Shaping an antibody against a YbjN domain-containing protein

This site on a YbjN domain-containing protein from an unclassified Schaalia posed a problem of mixed chemistry. Its helices displayed aromatic side chains among acids and arginines, so an antibody Fv had to cover greasy surface without stranding charged groups away from water. All structures and outcomes here were computed, and none was tested in the laboratory.

Target: MTETTLHSAPEGKEDPYPVSMSRVKAALAKLEPQPDLSGVADEGGTVQVGERTYSISFFGRRDYLSVRSNWDPDPQSSARSLFRAVNSWNRFRHFPTAYVDRKKDDSFTVVADMVIHCRHGLSDLQLDEEVAHALPCCAQAIDYVQWAYEQMQSDQ

Starting Fv: VH: EVKLEESGGGLVQPGGSMKLSCVASGFFYDIIVMNWVRQSPEKGLDWVAEIYSPMFDNVTHYAESVKGRFTISRDDSKNSVYLQMNNLRPEDTGIYYCTPQELFKFYWGQGTLVTVSA VL: DVVMTQTPLSLPVSLGDQASISCRSSQSVVNSDGINMLHWFLQKPGQSPKLLIYKASKRDSGVPERFSGSGSGTDFTLKISRVEAEDLGVYFCSQSRHRPITFGGGTKLEIK

Structure prediction before any mutation:
Amino acid sequence: MTETTLHSAPEGKEDPYPVSMSRVKAALAKLEPQPDLSGVADEGGTVQVGERTYSISFFGRRDYLSVRSNWDPDPQSSARSLFRAVNSWNRFRHFPTAYVDRKKDDSFTVVADMVIHCRHGLSDLQLDEEVAHALPCCAQAIDYVQWAYEQMQSDQ
Amino acid sequence: EVKLEESGGGLVQPGGSMKLSCVASGFFYDIIVMNWVRQSPEKGLDWVAEIYSPMFDNVTHYAESVKGRFTISRDDSKNSVYLQMNNLRPEDTGIYYCTPQELFKFYWGQGTLVTVSA
Amino acid sequence: DVVMTQTPLSLPVSLGDQASISCRSSQSVVNSDGINMLHWFLQKPGQSPKLLIYKASKRDSGVPERFSGSGSGTDFTLKISRVEAEDLGVYFCSQSRHRPITFGGGTKLEIK
């Protein structure tokens, strides 16, 4: 049974109310450059901004909104250097979380994950700010890990 | 936006010493590598030294022409990078730029002139 | 050290012309992720260099669309589609794939 609750939007931007994917899409639509939101359905999906693809979804019964970006390194990539690069990010930055994962074909993917706590709702201003902040943060972490991996290979 | 101010240049005799400073304001924590690059009419742009952030254990590297004579250091609490130059030679003459690196991008300060002349 | 060779050394143009500057490296500057570690800078008279292009083809923030970079491996080109007076100065290419970082000798863009 779907547990989506419809609420009347408050008249002011500062009043918190439940976060829905339609509200997230509205926040994303305000970004520059204009994102391609055609891949975003009611449960989430992919957002294209320029050359970057992000994944957006809820978890924890919609208590949390996750914004992710990922990078699939070359299959011959050094696991040791990938873990070291990711760890250096997490040691020195508070967010987003970065990690290395294995895909079913045993290749790697690097994920940056920014989580927005929204259990008690967000105002339009809060949601706009969280979304506008999350995408660049994920992009920064991915760019850092790609760069750091190369630096660690060059020093070997 | 990163703002850079180099200082410490001037005239010095061969064999002398000089310390250059670079103060960076703005988002200093995004700077992973700090470089010194110098420019002269004879040699053009010539990389001198680099120091990595604590994320890379503050590793340093030097151009072969300055190794053993120059020391790069950083003080993150002051958003500052330094270049200690000892046993200066006439070929060290040039405009010295502080060039922080944010991943794939390089920024440049205004430069400070070092003249080594008898 | 990787040698960076720019041509031409001097490029006289009329305003509104297209300009094209070549940069060749003595070794490939591509990293293991396929990224060209090639940069273009402009040094206007009396100023320090400023970044125009990184990763061979990406414009830095605030760089006009009339600037474009292309090429891969060892051969790179900077194009200016319509030269304006503010574009005059010396253009440098640089590689950061191999230590030490090395620079081209420069190309002076000047009015005929």

Antibody residues carry HC or LC for heavy or light chain, and unprefixed residues belong to the target. Numbering is sequential along each chain, not a standard antibody scheme. Each round mutated the template, meaning the best design so far.

1. LC Asn31Ser shortened a CDR-L1 residue that lay against Glu150. The mutant ranked better and became the template. Serine kept that contact, while LC Asp33 gained a hydrogen bond to the Asp74 backbone, so the smaller side chain may have let the loop settle closer.

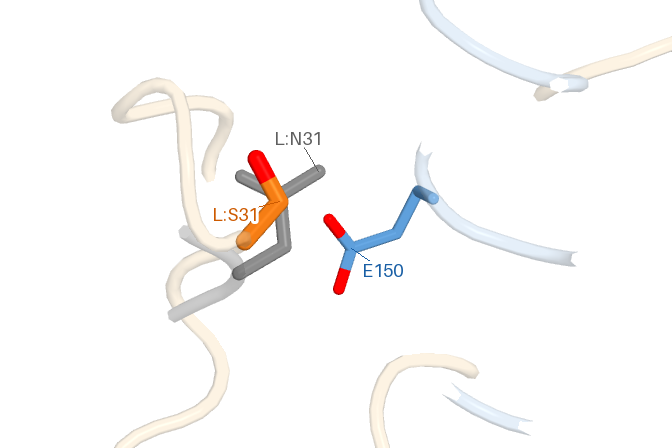
LC Asn31Ser beside Glu150, with the old side chain gray, the new one orange and target residues blue, as in all the close-ups. Here and below, any dashes link polar atoms that lie close in one sampled model; the text counts only contacts that most of the models share.

2. LC Arg99Thr removed a CDR-L3 arginine that formed a salt bridge with Asp155. It was predicted to be very harmful and was dropped. The complex could not be modelled with confidence, leaving the lost charge pair only a possible explanation.

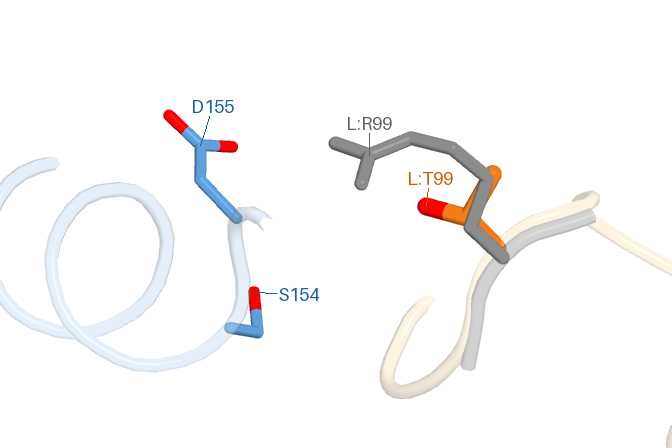
LC Arg99Thr with Ser154 and Asp155.

3. HC Leu103Trp enlarged a CDR-H3 residue that touched Asp143, Tyr144 and Trp147 and hydrogen-bonded to Trp147 through its backbone. It outperformed the template in silico and was kept. The indole preserved these interactions and reached Trp89 and Gln140, probably filling the aromatic surface more completely. HC Glu102 also gained a hydrogen bond to Gln140. The bridge from LC Arg99 to Asp155 disappeared, so it was dispensable in this setting.

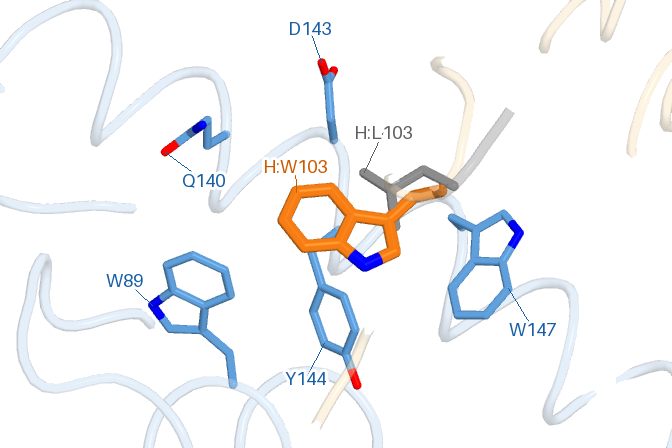
HC Leu103Trp with Trp89, Gln140, Asp143, Tyr144 and Trp147.

4. HC Phe28His + LC Lys55Thr altered a CDR-H1 ring resting on Arg93 and a CDR-L2 lysine that sat near Arg52, paired with Asp143 and hydrogen-bonded to Gln146. The pair scored far below the template. Neither new residue held a steady contact, and LC Lys58 left Glu51 for Asp143. That shift suggested Asp143 favored a cationic partner, though either mutation could have caused the decline.

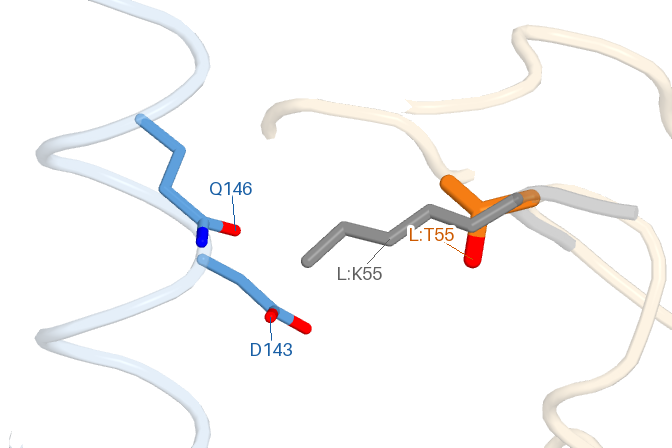
LC Lys55Thr with Asp143 and Gln146.

5. HC Met55Leu + LC Ser32Lys replaced a CDR-H2 methionine lying on Ser88 and Phe92 and a serine hydrogen-bonded to Glu150. The ranking hardly moved, and the template stayed. Leucine retained only Ser88, while lysine grazed Asp74 and Glu150 without forming a salt bridge. The lost contacts apparently mattered little, unless opposing effects cancelled.

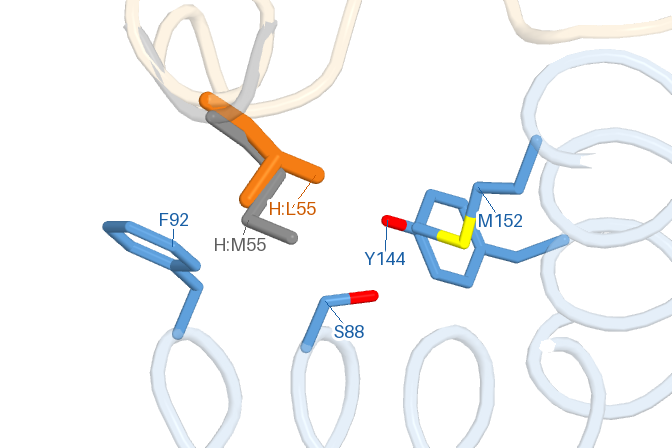
HC Met55Leu with Ser88, Phe92, Tyr144 and Met152.

6. HC Asp30Glu + HC Met55Asp lengthened an acid paired with Arg93 and put a charge in place of the methionine on Ser88 and Phe92. This was predicted to weaken binding and was set aside. HC Glu30 lost hold of the target, while HC Asp55 bridged to Arg91 and made a backbone hydrogen bond with Arg84. These gains perhaps failed to repay the lost bridge and hydrophobic packing.

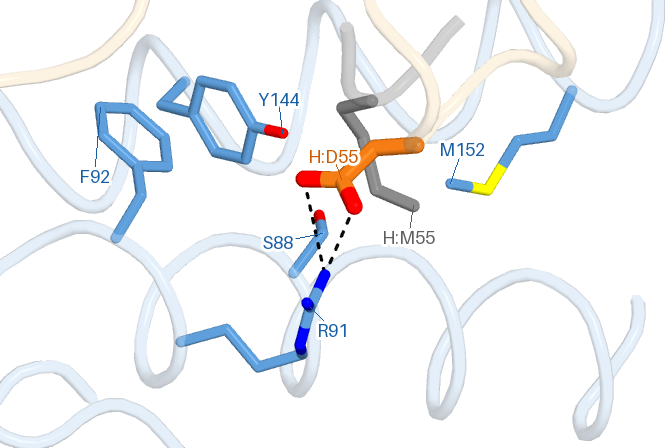
HC Met55Asp with Ser88, Arg91, Phe92, Tyr144 and Met152.

7. HC Phe28Leu exchanged the ring on Arg93 for an aliphatic side chain. It was predicted to be harmless but brought no advance, so phenylalanine stayed. Leucine touched both Trp89 and Arg93, suggesting that hydrophobic bulk sufficed without aromaticity.

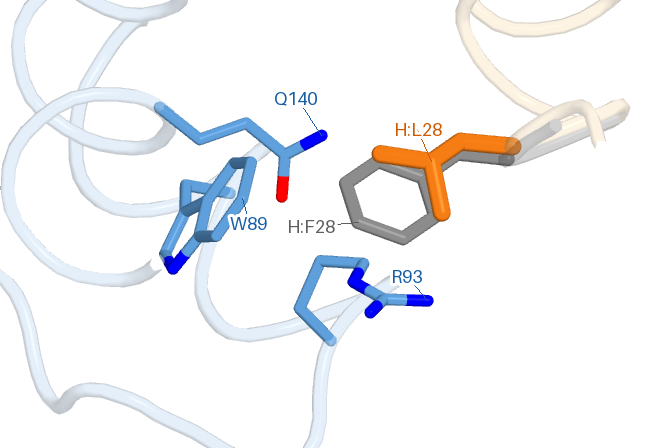
HC Phe28Leu with Trp89, Arg93 and Gln140.

8. LC Lys55Arg swapped the cation that engaged Asp143 and Gln146. The mutant scored level with the template and was not adopted. Arginine kept both interactions, although LC Tyr54 lost its hydrogen bond to Asp143. Either positive side chain seemed to serve.

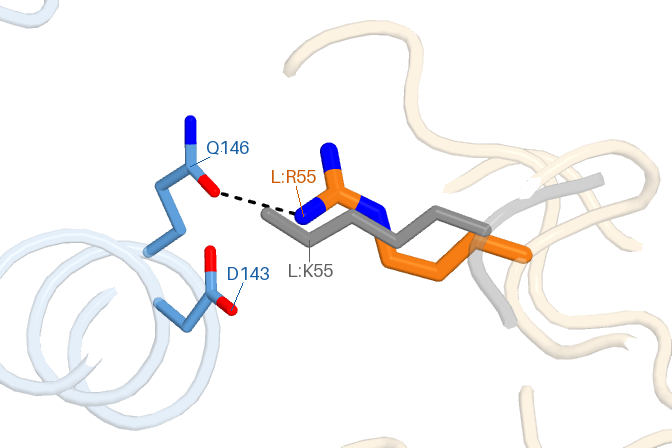
LC Lys55Arg with Asp143 and Gln146.

9. HC Ile31Leu + HC Pro54Glu reshaped a CDR-H1 residue touching Trp89, Phe92 and Arg93 and replaced a proline that by then had no stable contact. The pair was predicted to be helpful and became the template. Leucine traded Arg93 for Tyr144, glutamate found no steady partner, and LC Lys58 lost its bridge to Glu51. Leucine may have fitted the aromatics better, or removing proline may have relaxed CDR-H2.

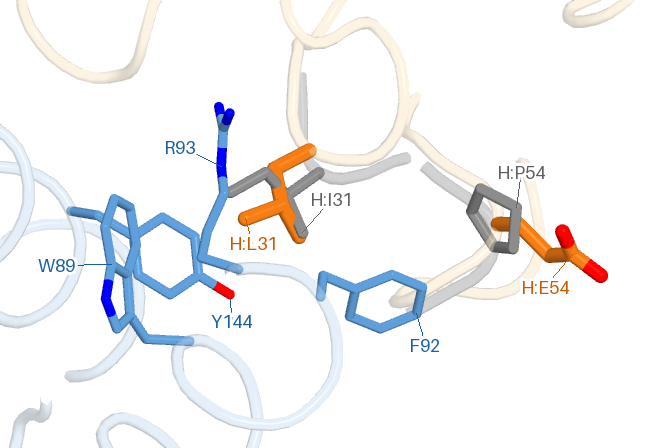
HC Ile31Leu + HC Pro54Glu with Trp89, Phe92, Arg93 and Tyr144.

10. HC Trp103Gly + LC Lys55Tyr removed the indole spanning Trp89 to Trp147 and the charge facing Asp143. The design ranked far worse and was discarded. No reliable binding arrangement emerged. Losing a large packing surface and a salt bridge together was a plausible cause, but their shares could not be separated.

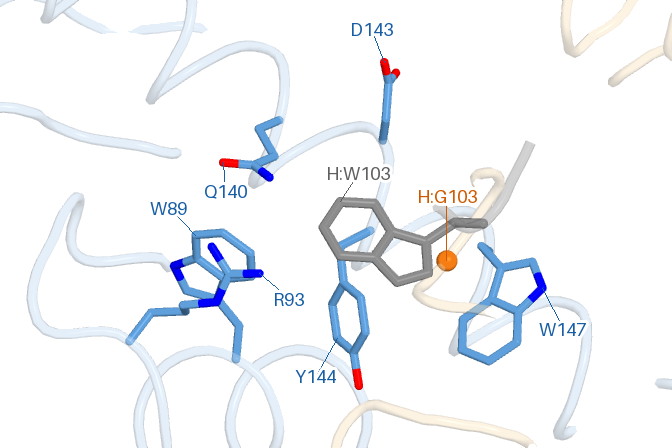
HC Trp103Gly with Trp89, Arg93, Gln140, Asp143, Tyr144 and Trp147.

11. LC Ser32Lys + LC Arg97Tyr changed two partners of Glu150, the hydrogen-bonding serine and a salt-bridging CDR-L3 arginine. The result ranked about the same, leaving the template in place. Lysine only brushed Asp74, and tyrosine lay against Glu150. These polar bonds may have been worth little because water competed for the acid.

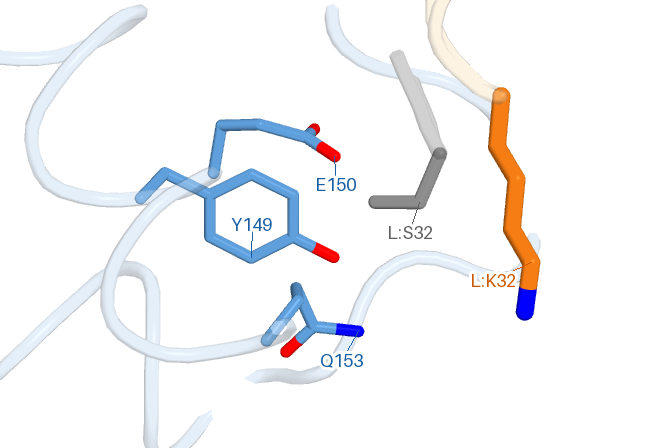
LC Ser32Lys with Tyr149, Glu150 and Gln153.

12. HC Ser53Leu + HC Met55Leu replaced a CDR-H2 serine that lacked a steady contact and the methionine on Ser88 and Phe92. Together they were predicted to strengthen binding and were carried forward. HC Leu53 packed against Tyr144 and Trp147, while HC Leu55 touched Arg84, Ser88 and Met152, its backbone hydrogen-bonding to Arg84. Extra hydrophobic cover on the aromatics was a likely benefit, though neither mutation was tried alone.

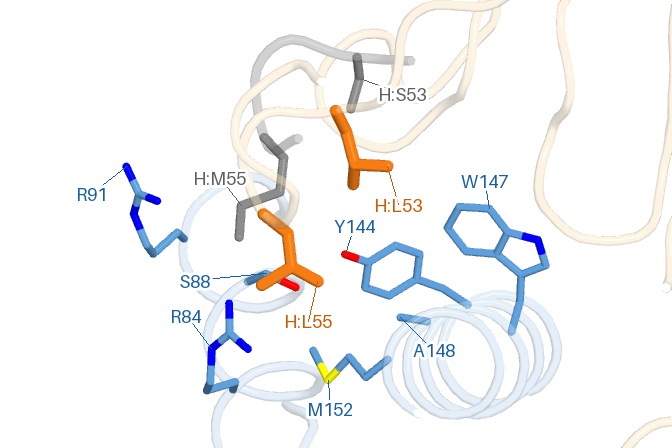
HC Ser53Leu + HC Met55Leu with Arg84, Ser88, Arg91, Tyr144, Trp147, Ala148 and Met152.

13. HC Val33Ile + LC Met37Phe enlarged a valine on Trp147 and a methionine that just reached Trp147 and Gln151. The predicted effect was neutral, and neither was kept. Isoleucine stayed on Trp147 and phenylalanine met Glu150, but HC Tyr52 lost its packing on Trp147 and Gln151. The added bulk seemed merely to redistribute contacts.

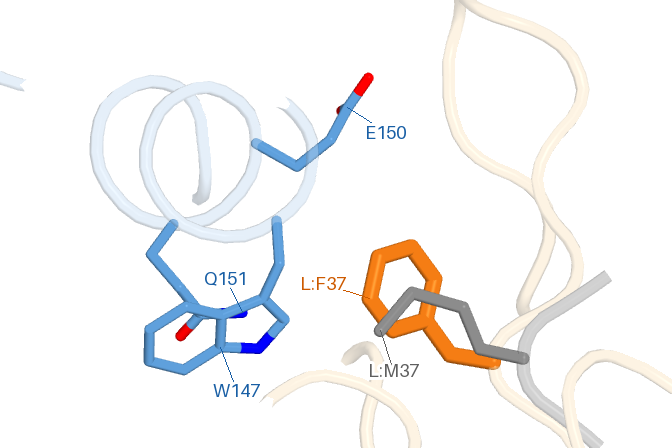
LC Met37Phe with Trp147, Glu150 and Gln151.

14. HC Trp103Ile + LC Ile35Ser shrank the indole among the aromatics and a CDR-L1 residue resting on Gln146. The pair underperformed badly in silico and was rejected. Isoleucine still touched Asp143, Tyr144 and Trp147 but lost Trp89, Gln140 and the backbone hydrogen bond, and serine made no lasting contact. Reduced coverage at HC 103 fitted round 3, although the LC mutation may also have contributed.

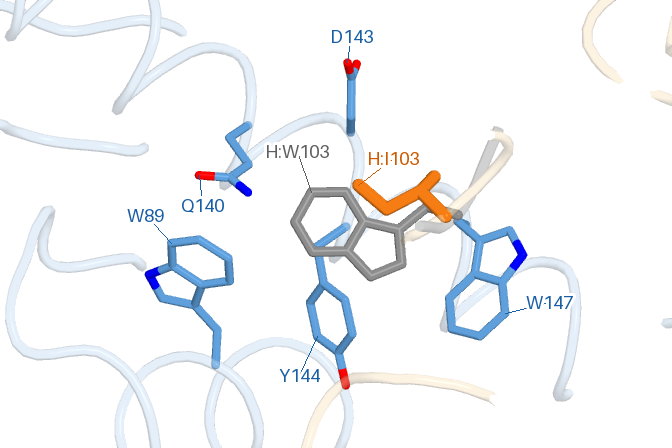
HC Trp103Ile with Trp89, Gln140, Asp143, Tyr144 and Trp147.

15. LC Ser32Ala + LC Arg97Lys revisited the serine and arginine bonded to Glu150. The design scored alongside the template and did not replace it. Lysine preserved the salt bridge, while alanine scarcely reached Asp74 and Glu150. Once more, the serine's hydrogen bonds looked expendable.

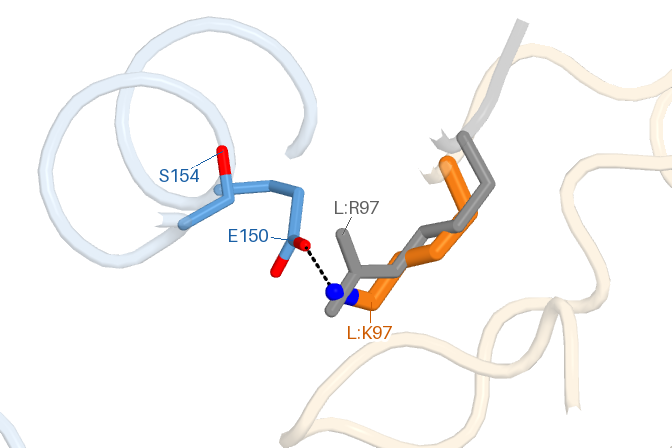
LC Arg97Lys with Glu150 and Ser154.

16. LC Ser32Thr added a methyl group to that same partner of Glu150. It made no appreciable difference to the ranking, so serine remained. Threonine kept the hydrogen bonds and added packing on Glu150, consistent with a permissive position.

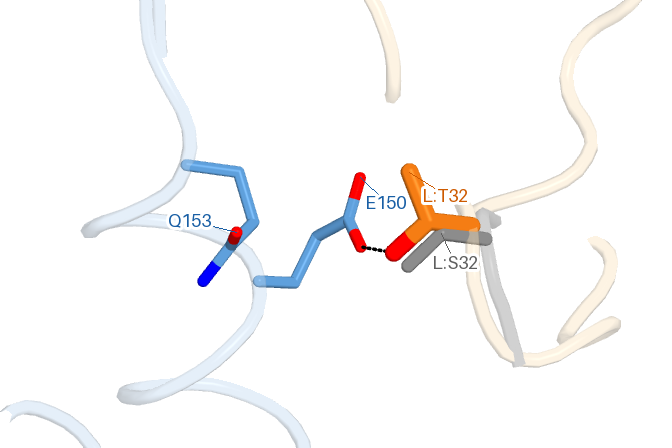
LC Ser32Thr with Glu150 and Gln153.

17. HC Phe28Leu + LC Ile101Leu changed a ring that now touched Trp89, Arg93 and Gln140 and a CDR-L3 residue without a steady contact. The pair was predicted to be harmless but no improvement, and the template stood. HC Leu28 held Trp89 and Arg93 while LC Leu101 remained unengaged, implying that the Gln140 contact added little.

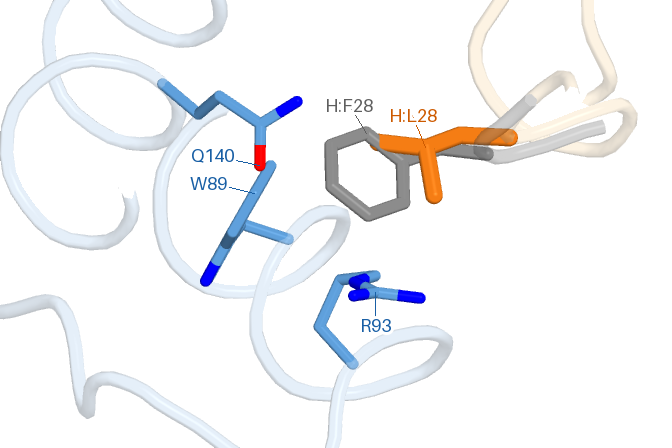
HC Phe28Leu with Trp89, Arg93 and Gln140.

The best design was that of round 12, carrying HC Ile31Leu + Ser53Leu + Pro54Glu + Met55Leu + Leu103Trp and LC Asn31Ser. It ranked far better than the start, with a confidently predicted interface in which HC Glu54 had found a salt bridge to Arg91.

Final Fv: VH: EVKLEESGGGLVQPGGSMKLSCVASGFFYDLIVMNWVRQSPEKGLDWVAEIYLELFDNVTHYAESVKGRFTISRDDSKNSVYLQMNNLRPEDTGIYYCTPQEWFKFYWGQGTLVTVSA VL: DVVMTQTPLSLPVSLGDQASISCRSSQSVVSSDGINMLHWFLQKPGQSPKLLIYKASKRDSGVPERFSGSGSGTDFTLKISRVEAEDLGVYFCSQSRHRPITFGGGTKLEIK

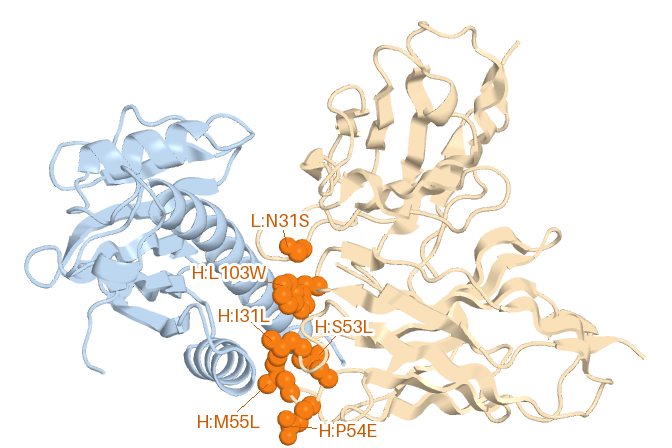
The final complex, with the target pale blue, the binder pale orange and side chains that differ from the start as orange spheres.

The predictions favored broad hydrophobic cover over Trp89, Phe92, Tyr144 and Trp147. Tryptophan at HC 103 had the clearest support, and leucines at HC 31, 53 and 55 came with improved designs. HC Tyr52, Phe56 and Phe104 also lay on Trp147 but were never varied, while HC 28 accepted phenylalanine or leucine.

Around this core, the models favored lysine or arginine at LC 55 opposite Asp143 and the smaller serine at LC 31. LC 32 and 97, facing Glu150, tolerated varied side chains without gain. The predictions argued against threonine at LC 99 and, from paired mutations only, against shrinking HC 103, removing the charge at LC 55 or placing an acid at HC 55.